# Varying a helical minibinder against the small subunit of exodeoxyribonuclease 7

The target is the exodeoxyribonuclease 7 small subunit from Mycobacterium bovis, and the binder is a 64-residue minibinder.

Target sequence: MVCDPNGDDTGRTHATVPVSQLGYEACRDELMEVVRLLEQGGLDLDASLRLWERGEQLAKRCEEHLAGARQRVSDVLAGDEAQNG

Starting design: SVDEKVARFVRIFRKKKKSKEHAGEDTDESIRALARGARALMKLLPPSSELRDELAEVANEILQ

In silico complex, binder last:
Amino acid sequence: MVCDPNGDDTGRTHATVPVSQLGYEACRDELMEVVRLLEQGGLDLDASLRLWERGEQLAKRCEEHLAGARQRVSDVLAGDEAQNG
Amino acid sequence: SVDEKVARFVRIFRKKKKSKEHAGEDTDESIRALARGARALMKLLPPSSELRDELAEVANEILQ
């Protein structure tokens, strides 16, 4: 699902969903889309800055998901003495 | 303002670079993607902007 089911040109929509509601894959996918859009060009400076700021929020959220998952995996693997904590 | 947003980004990016060193390879992909976006964004900034140069420096450090 590309967030816009009818091909609406205004349907970027990733800017309308709070990043706190996105799971890891959704954050990763949207971050890659944000970067793709910035690299493509065609946006004015203000729009590009807003899009990039959302990208920063998405990257931060991805890091939070990964940090949590890494901690849980480490705990399950029997708590090796390698930096548990 | 553009200046405030760019200055905030430089500060955050340096912090994320340090987190990359502690967080591992998966986080590295997210930080590198963000740096690519920053490099694309800096192309829209005036060539004479000091903030453009700072942004480029930080992004290149991450992407190297």

The starting design lays two helices against a largely helical face of the target. Binder helix 2 runs the length of the site. At one end, its D26 and T27 lie against target L66 and E63. In the middle, A33 meets target L31, R36 rests on target V35, and L34 sits among target W52, G55, E56 and A59. Farther along, A40 touches target L38 and E39, L41 fits against target S48, L49 and W52, and L44 reaches target L45.

Binder helix 1 runs alongside, placing V2 on target L45 and L49, K5 on target E53 and F9 on target W52, while K16 forms a salt bridge with target E63.

All structures and outcomes here are computed rather than measured, with each effect judged from a predicted interface. Mutations are always in the binder, and each trial is compared with the parent, the best design up to that point.

## Trial 1: F9->Y

F9->Y ranks about level with the parent. The phenylalanine on helix 1 lies against target W52, and tyrosine keeps that ring while adding a hydroxyl. The variant cannot be placed with confidence, however, so what the hydroxyl does is unclear. F9 stays.

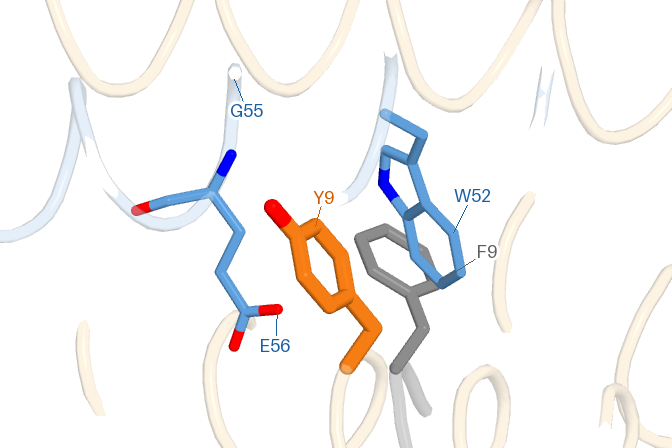
F9->Y beside target W52, G55 and E56, with the old side chain gray, the new one orange and target residues blue. In every panel, a dashed line is a polar contact in that particular model; a bond that most other predictions lack is treated as absent in the text.

## Trial 2: K5->R

K5->R is expected to enhance affinity. Lysine only rests against target E53, whereas arginine forms a salt bridge with it and also lies along target L49. The longer side chain plausibly lets one residue serve both an acid and its hydrophobic neighbour. Elsewhere, binder F9 picks up target E53, and binder F13 and L55 reach target W52. R5 is carried forward.

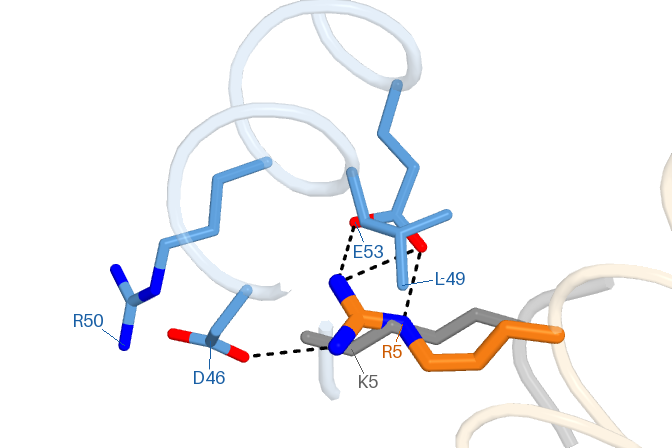
K5->R with target D46, L49, R50 and E53.

## Trial 3: A33->L

A33->L, on helix 2, ranks higher than the parent. In the parent's model the alanine touches target L31 and M32, and leucine keeps both while extending to target V35. Covering more of this nonpolar patch is a likely source of the gain in this parent. The mutation is kept.

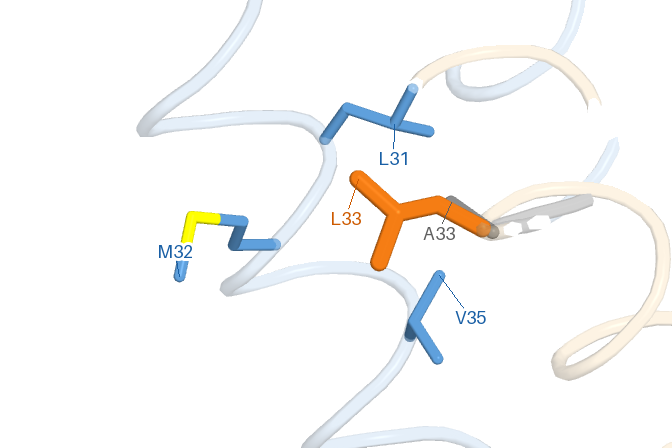
A33->L against target L31, M32 and V35.

## Trial 4: R5->N

R5->N is predicted to be very harmful. In this parent, arginine pairs with target D46 and E53 and leans on target L49. Asparagine is short and neutral, so it probably cannot span the same residues, although the variant's placement is too uncertain to confirm that. The parent keeps R5.

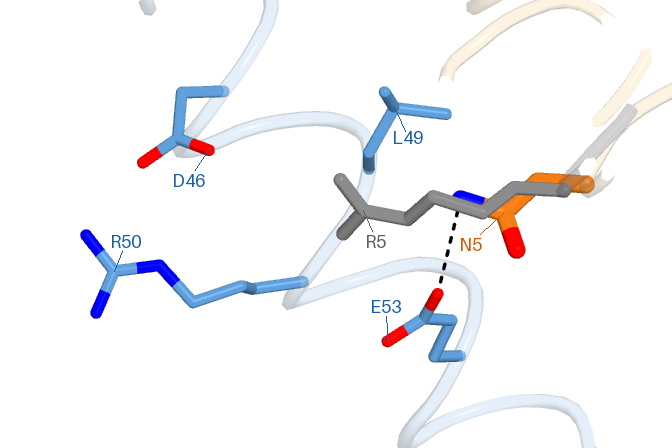
R5->N near target D46, L49, R50 and E53.

## Trial 5: F9->M, D26->E and S30->I

Together, F9->M, D26->E and S30->I are expected to enhance affinity greatly. Serine at 30 touches only target A59, while isoleucine fills the space among target R28, L31, A59 and C62. Aspartate at 26 has no steady partner in the parent, and the longer glutamate reaches target L66. Methionine at 9 stays on target W52 but gives up the ring's contacts with target E53 and E56.

Binder I12 also gains target W52 as binder L55 leaves it, and binder D28 no longer sits near the like charge of target E63. Burying isoleucine in place of a small polar residue is an appealing explanation, but the mutations come together and none can take the credit alone. All three pass into the parent.

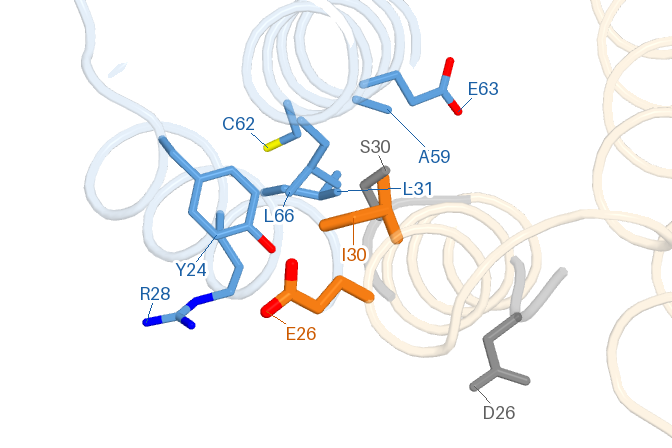
S30->I and D26->E among target Y24, R28, L31, A59, C62, E63 and L66.

## Trial 6: F13->L and L41->V

The pair F13->L and L41->V ranks slightly higher. Leucine at 13 touches target W52, as phenylalanine does. Valine at 41 keeps target S48 and L49 but no longer reaches W52. Smaller side chains may ease crowding around the tryptophan, though the contacts do not really explain the small gain. Both mutations are retained.

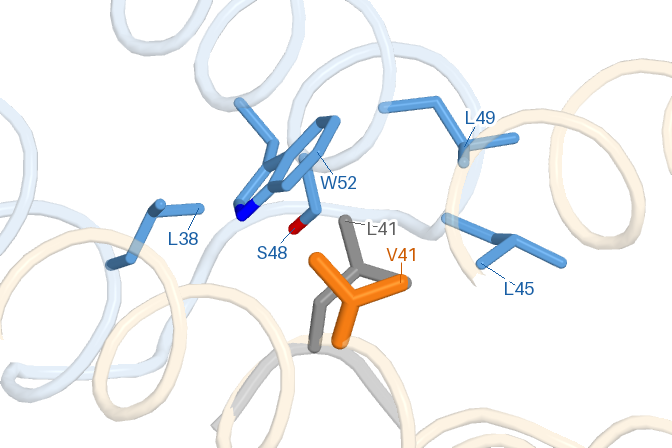
L41->V with target L38, L45, S48, L49 and W52.

## Trial 7: V2->W, M9->W and I31->R

With V2->W, M9->W and I31->R, the design ranks far lower. Position 2 keeps target L45 but loses target L49. Tryptophan at 9 touches target W52 and adds E56, while binder I12 and L13 both come off W52. Position 31 goes from grazing target E63 to forming a salt bridge with it, and binder V41 gains target L38.

The bulky rings may disturb the seating of helix 1 by more than the new contacts repay, but the loss cannot be assigned to one mutation. None is kept.

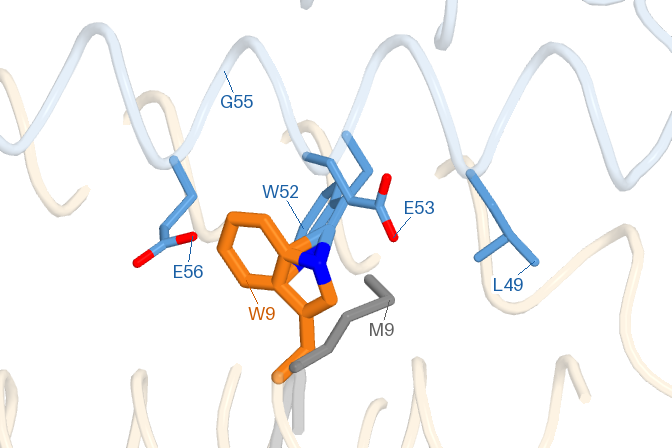
M9->W beside target L49, W52, E53, G55 and E56.

## Trial 8: L33->A

L33->A, which undoes the mutation of trial 3, is predicted to be harmless. Alanine holds target L31 and M32 and lets go of V35. Binder I30 also loses target R28, and binder A40 loses target E39. The advantage of leucine thus seems to depend on context, perhaps mattering less now that binder I30 also covers target L31. With no gain from the swap, L33 remains.

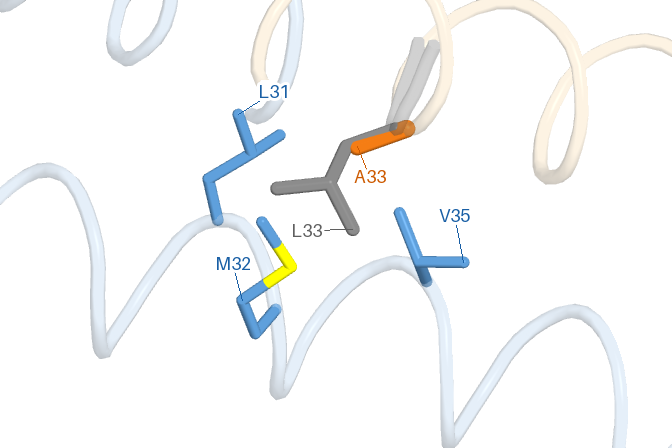
L33->A against target L31, M32 and V35.

## Trial 9: V2->M

V2->M leaves predicted affinity about where it is. Valine, at the start of helix 1, sits on target L45 and L49. Methionine keeps L45 and trades L49 for target D46, and binder A40 slips off target E39. This edge of the interface appears to accept either aliphatic shape, and the parent is unchanged.

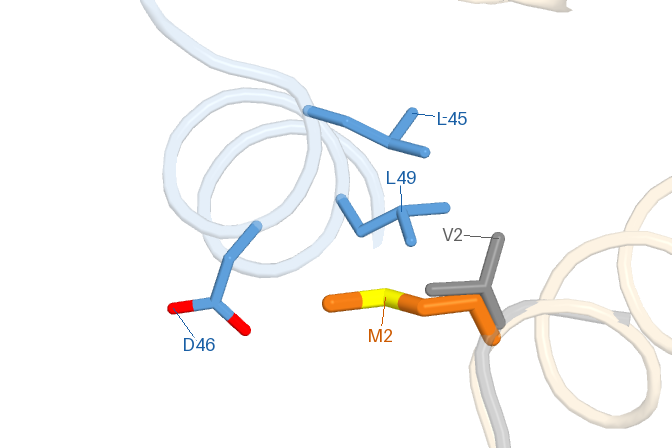
V2->M near target L45, D46 and L49.

## Trial 10: R5->W

R5->W is expected to reduce affinity. Tryptophan spreads across target L49, R50 and E53 and removes the like-charge approach to R50, but it forfeits arginine's salt bridges with target D46 and E53. Binder R8 switches from target E56 to E53, binder V2 loses target L49, and binder L34 loses target A59. A broad ring seems a poor substitute for polar bonding at this acidic spot, and R5 stays.

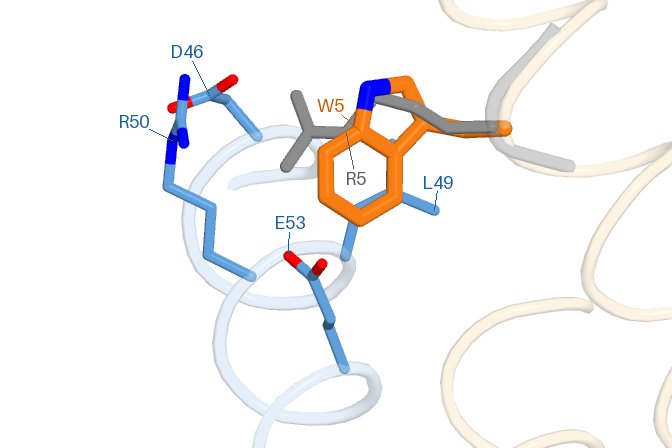
R5->W with target D46, L49, R50 and E53.

## Trial 11: R36->I

R36->I ranks much the same as the parent. Both side chains lie on target V35 and E39, but only arginine forms a salt bridge with E39. Binder A40 also loses its touch on that glutamate. The charge pair probably contributes little, as is common for salt bridges open to solvent. The mutation is not adopted.

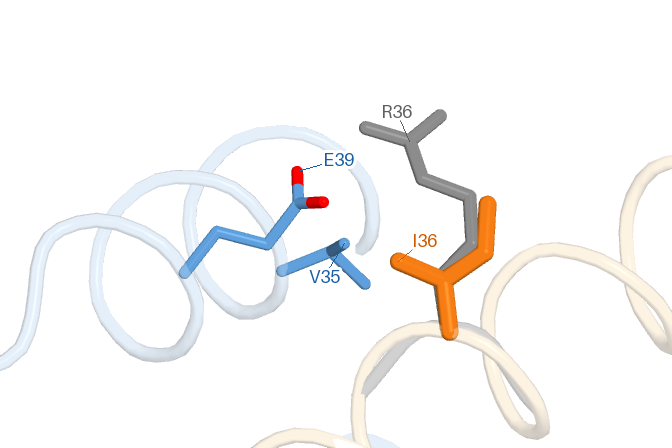
R36->I beside target V35 and E39.

## Trial 12: T27->W, I30->F and G37->L

The combination of T27->W, I30->F and G37->L is expected to reduce affinity sharply. Threonine at 27 only brushes the target, whereas tryptophan lies against target E63 and hydrogen-bonds to it. Phenylalanine at 30 gains target Y24 and loses A59. Leucine at 37 presses on target V34, V35, L38 and W52, where glycine hardly makes contact.

On helix 1, K16 loses its salt bridge with target E63, and R8 moves from target E56 to E53. Three enlargements on one face may keep helix 2 from settling properly, although the added contacts do not themselves explain the loss. The parent stands.

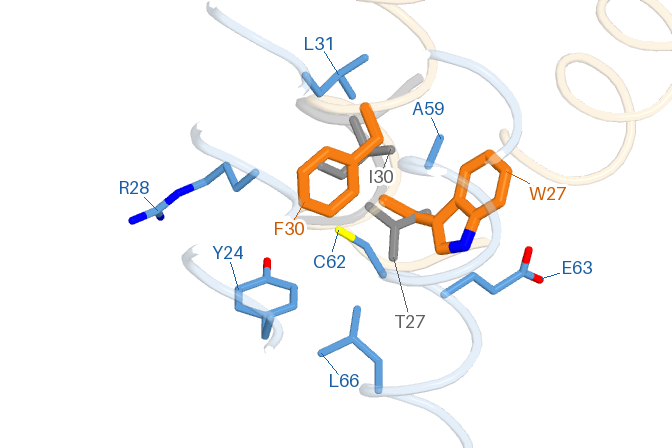
I30->F and T27->W among target Y24, R28, L31, A59, C62, E63 and L66.

## Trial 13: E26->W

E26->W is predicted to be harmful. Tryptophan touches target L66, just as glutamate does, and finds no further partner, while binder I30 loses target R28. The contacts say little about why, but a large rigid ring may fit awkwardly at this end of helix 2. E26 is retained.

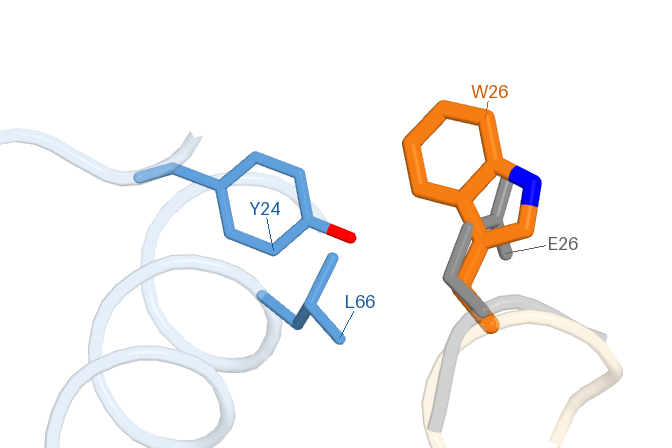
E26->W near target Y24 and L66.

## Trial 14: R5->H

For R5->H, the predicted effect is neutral. Histidine keeps the contact with target L49 and hydrogen-bonds to target E53 in place of arginine's salt bridges, while binder V41 loses L49. A full positive charge therefore looks dispensable. What arginine and histidine share, and what the lysine, asparagine and tryptophan models do not show, is contact with L49 combined with a polar bond to E53. R5 remains in the parent.

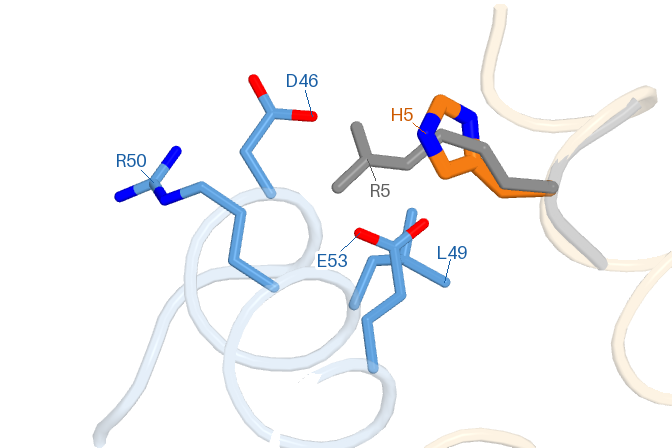
R5->H with target D46, L49, R50 and E53.

## Trial 15: S19->K

S19->K ranks neither higher nor lower to any clear degree. Serine, late in helix 1, has no lasting contact with the target, and lysine reaches target E63 to form a salt bridge. Binder K16 already pairs with that glutamate, which may be why another lysine adds so little. S19 stays.

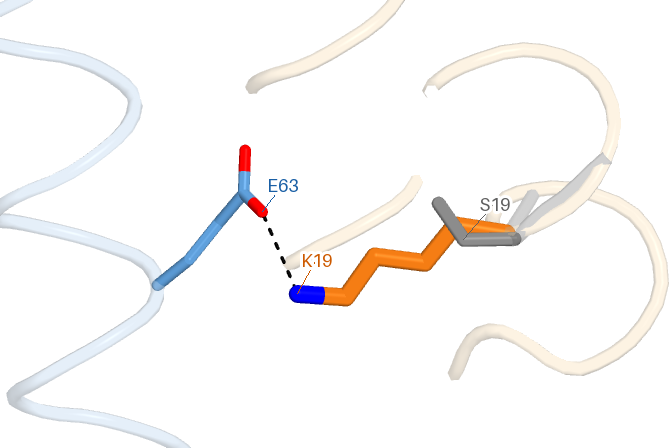
S19->K beside target E63.

## Trial 16: I12->M and E26->L

Made together, I12->M and E26->L are predicted to be harmless. Methionine matches isoleucine's contacts with target W52 and E56, and leucine at 26 keeps target L66 while adding Y24. Target E56 loses its salt bridge with binder R8 and its contact with binder L34. Gains and losses may cancel, or each may be minor. Neither mutation is carried forward.

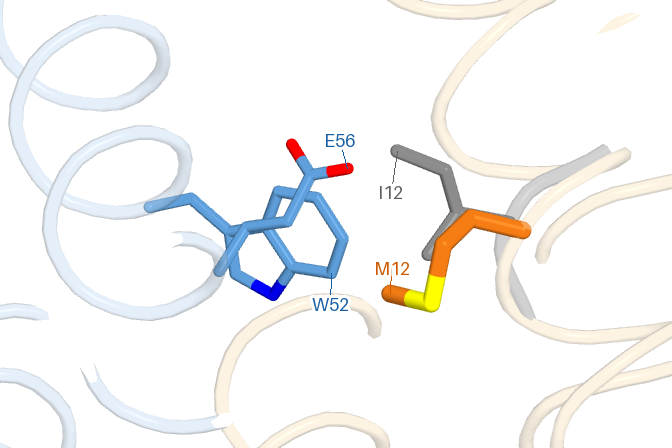
I12->M against target W52 and E56.

## Trial 17: L44->Q

Little change in affinity is expected from L44->Q. Glutamine still lies on target L45, and its amide adds hydrogen bonds to target S48 and the backbone of target L43, a loop residue. Binder E26 and E29 gain target Y24 and R28 respectively, while binder R8 loses target E56 and binder V41 loses target L49. The new hydrogen bonds may only repay the cost of taking an amide out of water. L44 is kept.

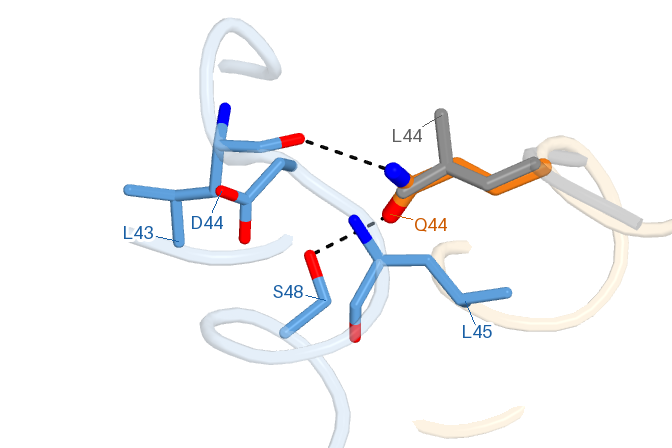
L44->Q with target L43, D44, L45 and S48.

## Trial 18: I30->F

On its own, I30->F ranks alongside the parent. The ring keeps target R28, L31 and C62 and exchanges A59 for Y24 and E63. Target E63 hydrogen-bonds to binder T27 instead of pairing with binder K16, and binder E26 leaves target L66. Since phenylalanine is tolerated here, the large loss in trial 12 probably involves T27->W, G37->L or the mutations in combination. I30 stays.

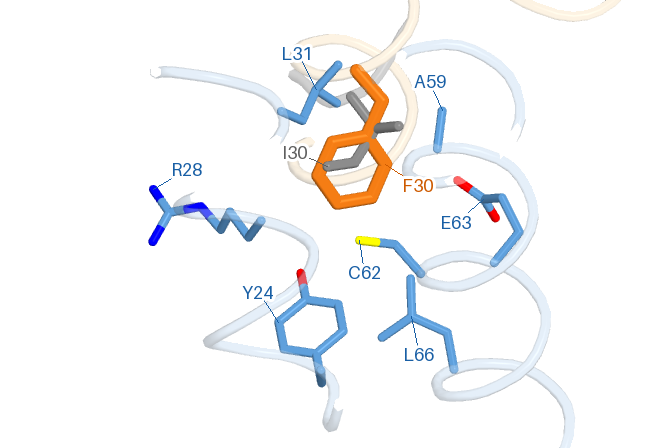
I30->F among target Y24, R28, L31, A59, C62, E63 and L66.

## Trial 19: K16->Y

K16->Y is predicted to make little difference. Tyrosine rests against target E63 without lysine's salt bridge. Binder R8 and L34 lose contacts with target E56, and binder I30 loses target R28. Taken with trial 15, this suggests that charge pairing with E63 is a minor part of the interface. The parent keeps K16.

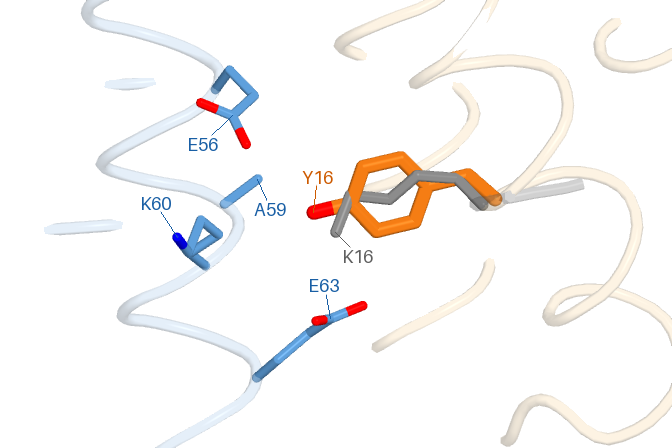
K16->Y near target E56, A59, K60 and E63.

## The final design

The best design is the parent that emerges from trial 6, carrying K5->R, F9->M, F13->L, D26->E, S30->I, A33->L and L41->V. It ranks far higher than the start, and its interface is predicted with confidence.

Final sequence: SVDERVARMVRILRKKKKSKEHAGEETDEIIRLLARGARAVMKLLPPSSELRDELAEVANEILQ

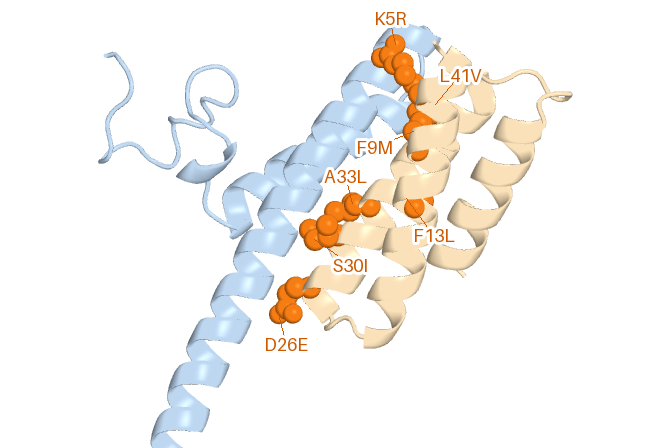
The whole final complex, with the target pale blue, the binder pale orange and side chains that differ from the start as orange spheres.

## What this target wants from a binder

The predictions favor a nonpolar core of moderately sized side chains. Binder M9, I12, L13, L34 and A38 surround target W52, while binder V2, V41, L44 and L45 cover the patch around target L45 and L49. At binder position 30, they favor a hydrophobic residue reaching target L31 and C62: isoleucine is part of the largest gain, and phenylalanine does about as well. Leucine at binder position 33 helps in an early parent, though alanine suffices later.

The clearest polar preference is at binder position 5, where the favored side chain lies on target L49 and bonds to target E53, as arginine and histidine do. The rim is more permissive. The salt bridges from binder positions 16 and 36 can each be given up at little predicted cost, and extra polar bonds from positions 19 and 44 bring no clear gain.

The predictions disfavor asparagine or tryptophan at binder position 5, tryptophan at 26, and several bulky substitutions at once along either contacting helix. Such variants can rank lower even when they touch more of the target.